Mutating a minibinder against streptothricin hydrolase

Target, streptothricin hydrolase: MTRSALLLIDIQNDYFPSIENSRMPLPDMDEAAARAARLLSTARSNGTTVIHVKHVMTSDAAPFFRPGTPGADLHDSVKPSISETVIEKTRPNSFVGTDLEDCLRREQIERVIMCGAMSQMCVDATVRAAVDLGFAVMVAHDACAAANVEHNGVSVPSHMVHASIMAPLAASYANVLLASECLAEAQN

Starting binder: DSDADYDTYLDFAEQAMIGYFDPNNAKNRRHLRELADFLEDMMERVRGYRRRRARRILRRVRARLAQ

The predicted pose of the binder on its target:
Amino acid sequence: MTRSALLLIDIQNDYFPSIENSRMPLPDMDEAAARAARLLSTARSNGTTVIHVKHVMTSDAAPFFRPGTPGADLHDSVKPSISETVIEKTRPNSFVGTDLEDCLRREQIERVIMCGAMSQMCVDATVRAAVDLGFAVMVAHDACAAANVEHNGVSVPSHMVHASIMAPLAASYANVLLASECLAEAQN
Amino acid sequence: DSDADYDTYLDFAEQAMIGYFDPNNAKNRRHLRELADFLEDMMERVRGYRRRRARRILRRVRARLAQ
């Protein structure tokens, strides 16, 4: 039996188009979070280790995720229970400057199931770091959301950003699946 | 706050600006105005290349608002 953890990355209110005054809305965040909430419900039912990652800006001048504001809070759909670890980070890679690796090693976790935001930033960085540290990784790709991006005058819509990140992850790093498939694999 | 923290702030501010691509959408316009305010405040807190980067993002935000 493979010991797994569910890692929910940065599912925070400022990313949600449906929330009034969200400061960094991602087009697909509401749908992605609904799927992340299903993963969370199943993990809780199975006794699977749950770790929440919360990106925190440490300055009152921050443009979003300001400490102590509703925008920085984890979305209600994935509200942590008292027994679940919450890791705060200030960098895209969830392992940098955090206890995340220690938490995973202490629980003897072999596989990390990942969901959240942003596909092209914190998810991408965290997946690659976890694989380099020796963890097996599953990505619930439909429980992840990307931003629209722009590079050198070229605009790329969020669904194309998402696909272009997930493809190389699937090719060389992680098992990239639907959330429903991740649930089936985790139940062995 | 460290220099890397301010780089992360600027990365996310630029991403938010890109996401507010339609200045005729009322929610987008509101967020562009709020982002302009945050970038103005950030320019008071940073210097050098970070201030120049914040200014470049702010100019793009203001250009969209002027449409």

Every structure and every effect on binding here is a computer prediction, not a measurement.

Round 1. Here's my read on F12L+F38W: probably no real difference in predicted affinity. In helix 1 of the binder, F12 rests against target H55, M57, F64, M118 and M121, while the smaller leucine reaches M57, P63 and F64. In helix 2, W38 keeps the old contact with target P63, packs against A61 and hydrogen bonds to its backbone. Binder D1 lets go of target T58, and binder Y9 of target M57. Gains and losses may cancel, and the starting design remains the parent.

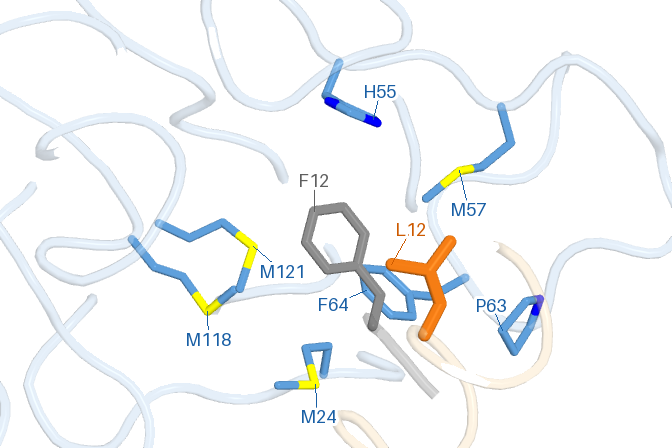
F12L, with the old side chain in gray, the new one in orange, and target residues including M57, P63 and F64 in blue. The close-ups each come from a single predicted structure, whose polar contacts are dashed; only those that persist from model to model count as bonds in the text.

Round 2. After K27E+R30E, the binder is predicted to bind as before. Both helix 2 mutations swap a positive charge for a negative one. Position 30 gives up its hydrogen bond to target N21, but position 27, which only grazed that loop, now bonds to the N21 backbone. Binder S2 and D5 also pick up target R91, to no net benefit. The parent stays.

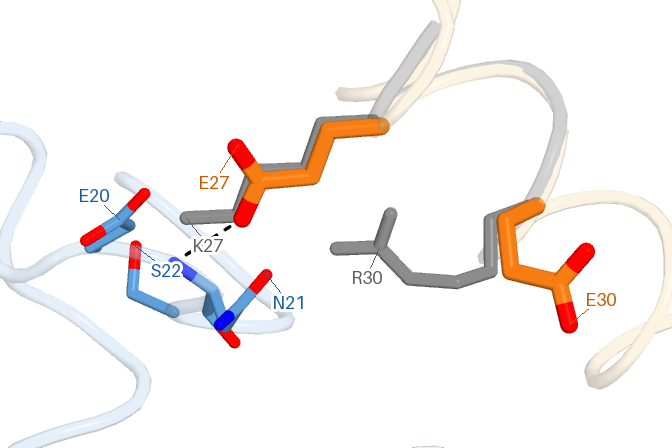
K27E+R30E near target E20, N21 and S22, with the old binder laid onto the new pose.

Round 3. In this model, A16L+R45F appears to leave the binder worse at binding the target. In the parent, A16 in helix 1 just brushes target R23 and M24, and R45 in helix 2 brushes target S59 and A61. The mutant cannot be placed reliably, so crowding by leucine is only a guess. Neither mutation is kept.

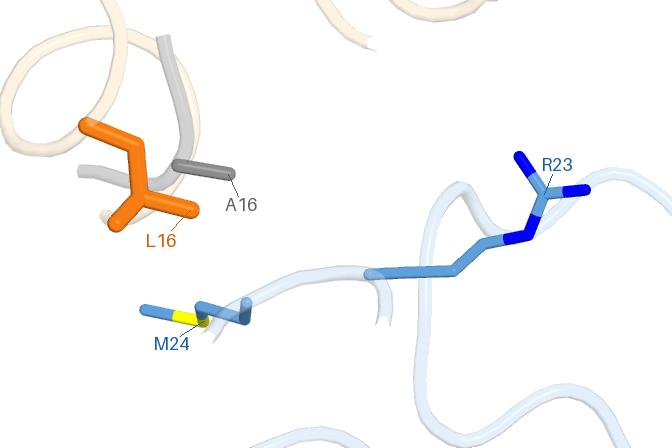
A16L beside target R23 and M24.

Round 4. A13S+Q15N is predicted to render the binder less potent at binding the target. In the parent's helix 1, Q15 leans on target M24, and A13 hardly reaches target P63. There is no trustworthy new pose, but asparagine has less reach than glutamine, and both replacements are poorer helix formers. Either effect could contribute, and the parent stands.

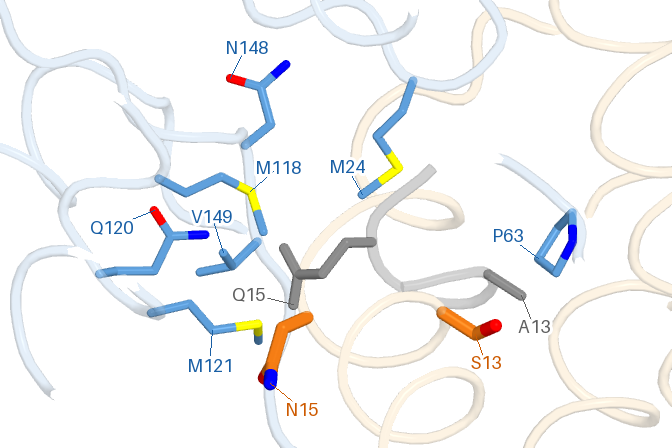
A13S+Q15N with target residues including M24, P63 and N148.

Round 5. The F12L+E34I mutant is expected to bind less avidly than the parent, and is dropped. Its placement is uncertain, but isoleucine cannot replace the salt bridge from E34 in binder helix 2 to target R23. F12L was tolerated in round 1, so I suspect E34I, although F38W may have masked a cost there.

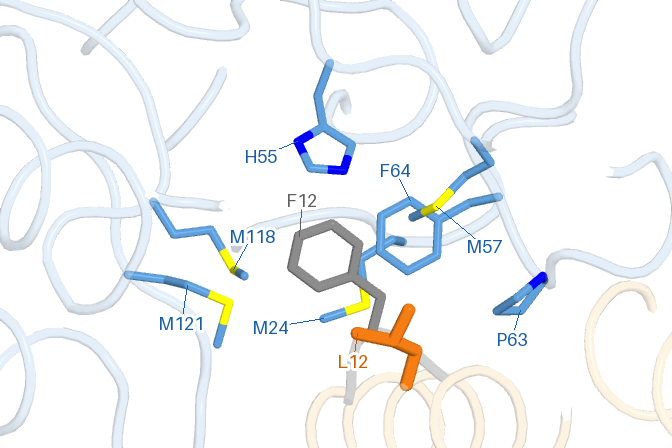
F12L among target H55, M57, F64, M118 and M121.

Round 6. Under F21D+R30K, the predicted affinity moves upward. Binder loop position 21 has no lasting target contact before or after. K30 loses arginine's hydrogen bond to target N21 and sits near the like charge of target R23. Binder A16 gains packing on target F64, while binder F12 loses target M118 and binder I18 loses target N148 and V149. These contacts don't explain the gain, but this mutant becomes the parent.

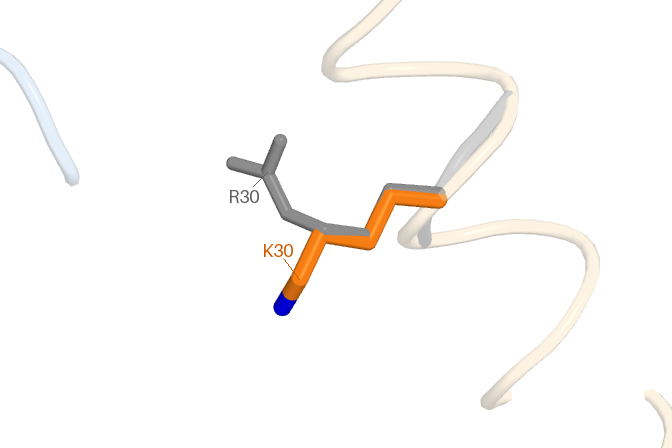
R30K, with the old binder laid onto the new pose and no target residue near enough to draw.

Round 7. My read on E34D+F38W is a probable loss in predicted affinity. The parent's E34 forms salt bridges with target R23 and R66, and its F38 covers target A61, A62 and P63. No dependable pose emerges. Since tryptophan was tolerated in round 1, I lean toward aspartate being too short to span the arginines despite its charge. The parent is unchanged.

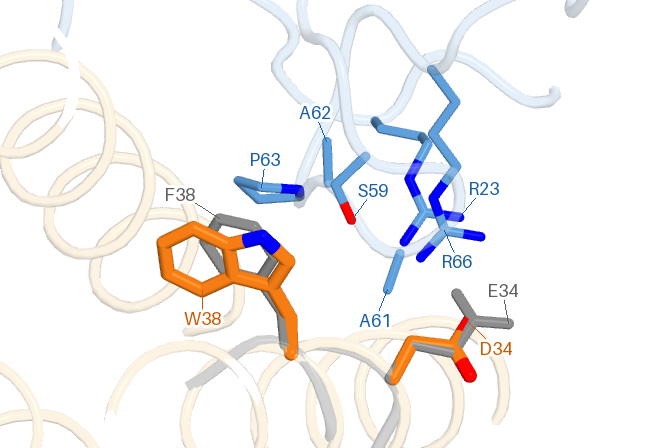
E34D+F38W laid onto the earlier pose, near target R23, A61, P63 and R66.

Round 8. After L35Y+F38E, the binder is expected to bind far more loosely. L35 and F38 in the parent's helix 2 both press on target P63. The mutant has no clear binding mode, but a bulky ring at 35 and a charge at 38 could each spoil the fit to this nonpolar patch. Both are discarded.

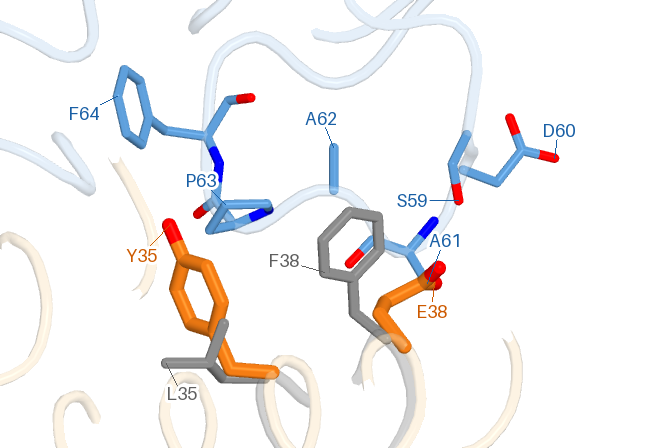
L35Y+F38E laid onto the earlier pose, along target S59 through F64.

Round 9. In this model, I18L+K27R appears to make a worse binder. The parent's I18, in helix 1, lies against target E150, and its K27 skims target E20 and N21. Both swaps preserve chemistry while altering shape, and without a reliable pose I can't explain the loss. The parent stays.

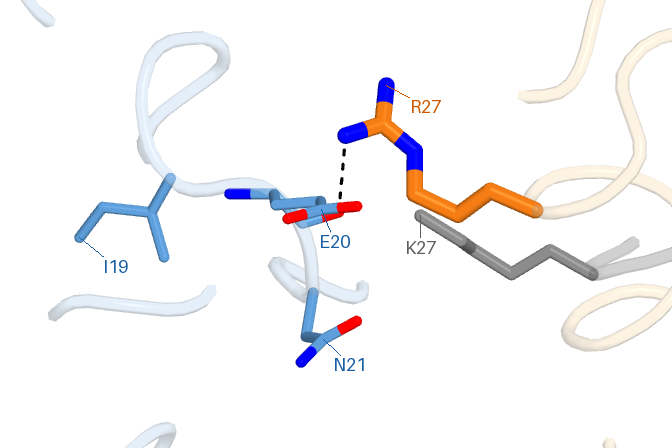
K27R next to target I19, E20 and N21.

Round 10. H31R+F38Y renders the binder far more potent in the prediction. H31, in binder helix 2, hydrogen bonds to target R23 and packs against it. R31 keeps that packing despite the like charge and bonds to the backbone of target N21 and S22, a natural job for a long side chain rich in hydrogen bond donors. Y38 covers target A61, A62 and P63 as phenylalanine did. Binder Q15 gains target M118, while binder D1 and A4 release target T58 and R91. The backbone bonds are a plausible cause, but neither mutation is tested alone. Both go into the new parent.

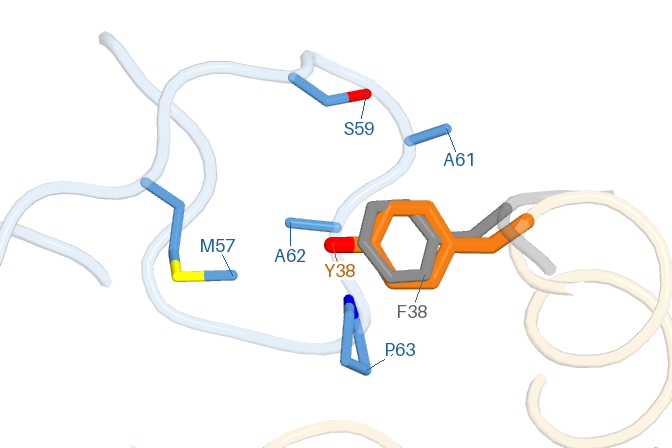
F38Y with target M57, S59, A61, A62 and P63.

Round 11. The A13I+A16L mutant is predicted to bind much less avidly than the parent. I13 now reaches target F64, and L16 keeps target F64 while trading P63 for M24. The binder's N-terminal end gains contacts, but its Q15 loses target M24 and the bond to the N148 backbone, and its Y20 loses a bond to the target P63 backbone. The added bulk may shift helix 1, so the alanines are retained.

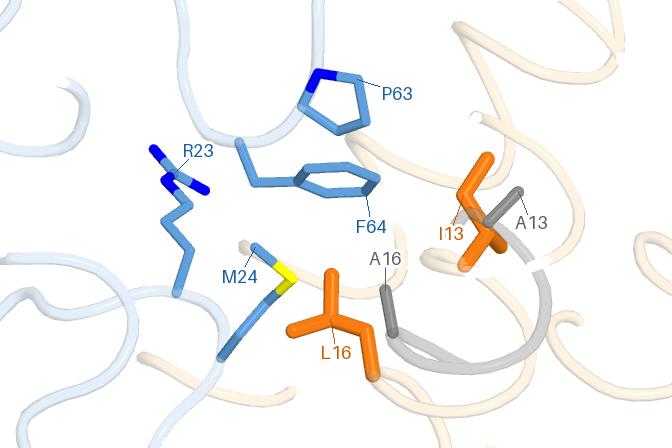
A13I+A16L facing target R23, M24, P63 and F64.

Round 12. Under L35Y+Y38I, the computed affinity falls sharply. The parent's L35 touches target P63 and its Y38 spans target A61 to P63, while the mutant finds no convincing pose. L35Y is shared with round 8, but both rounds also remove the ring at 38, so the causes can't be separated. Neither mutation goes forward.

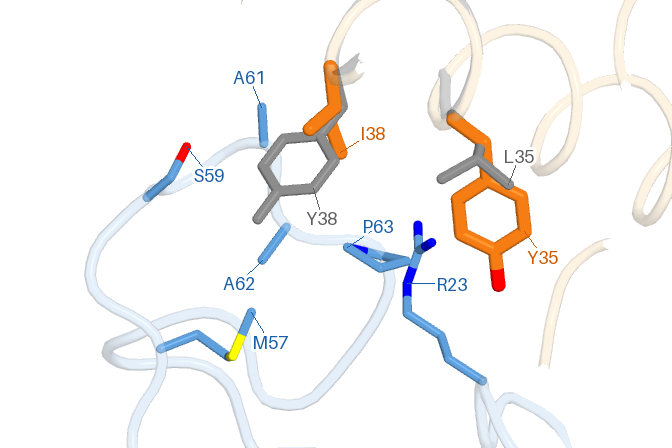
L35Y+Y38I laid onto the earlier pose, near target R23, A61, A62 and P63.

Round 13. Here's my read on D1P+G19I: probably a large loss in predicted affinity. The binder's first residue only grazes target T58 either way. G19 in helix 1 has no stable contact, whereas isoleucine meets target M24 and P25. Binder A4 regains target R91, but binder A16 comes off target F64. The new side chain may act as a wedge where glycine allowed a close approach. The parent stands.

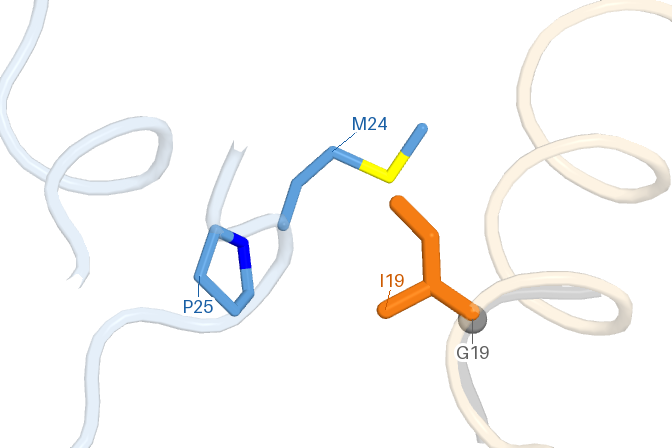
G19I beside target M24 and P25.

Round 14. After G19I+Y38W, the modelled binder binds much more loosely. I19 again meets target M24 and P25, and W38 covers the same residues as tyrosine. Binder D1 and A4 recover target T58 and R91, but target P63 loses both its packing with binder A16 and its backbone bond to binder Y20. G19I is the common suspect with round 13, though it is never isolated. The parent is kept.

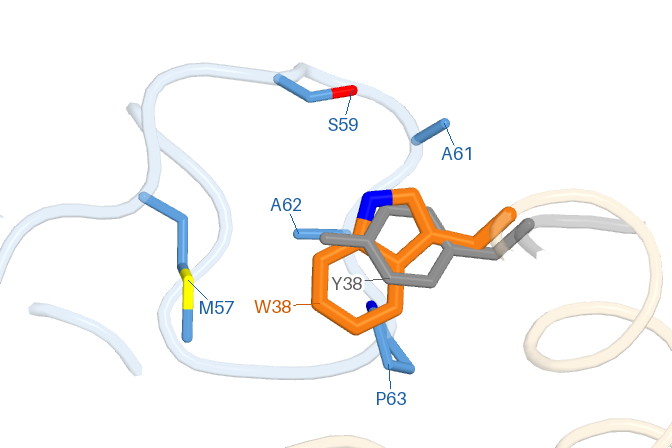
Y38W with target M57, S59, A61, A62 and P63.

Round 15. In this model, F12M+Q15A appears to leave the binder no better or worse. M12 holds target H55 and F64 but gives up M57, F65 and M121. A15 retains target M24 but loses M118, A147 and the N148 backbone bond, and binder D5 releases target T90. The contacts don't explain why this costs so little. The parent stays.

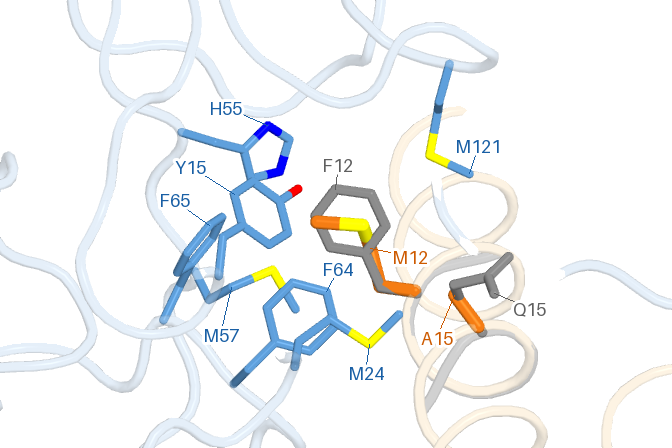
F12M+Q15A among target residues including M24, H55, M57 and F64.

The best design is the round 10 parent, carrying F21D+R30K+H31R+F38Y, and it is predicted to bind far better than the start.

Final binder: DSDADYDTYLDFAEQAMIGYDDPNNAKNRKRLRELADYLEDMMERVRGYRRRRARRILRRVRARLAQ

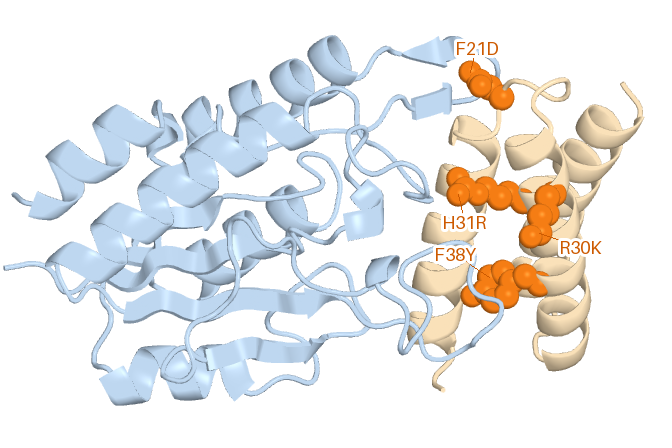
The final complex, with the target in pale blue, the binder in pale orange and the side chains that differ from the start as orange spheres.

So what does this target want? On binder helix 2, the predictions favor R31 reaching the backbone of target N21 and S22, E34 bridging target R23 and R66, and L35 plus an aromatic ring at 38 over the patch around target P63. On helix 1, they favor a hydrophobic residue at 12 against target F64, with some latitude in shape, and small residues at 13, 16 and 19. The best model also bonds binder Y20 to the backbone of target R23 and P63, and pairs binder R60 with target E150. Binder D21 and K30 are favored together, for unclear reasons.

Since mutations always come in pairs here, individual blame is tentative. Still, the predictions argue against shortening or neutralizing binder E34, enlarging L35 while removing the ring at 38, and adding bulk at the small helix 1 positions, where new hydrophobic contacts come at the expense of existing ones.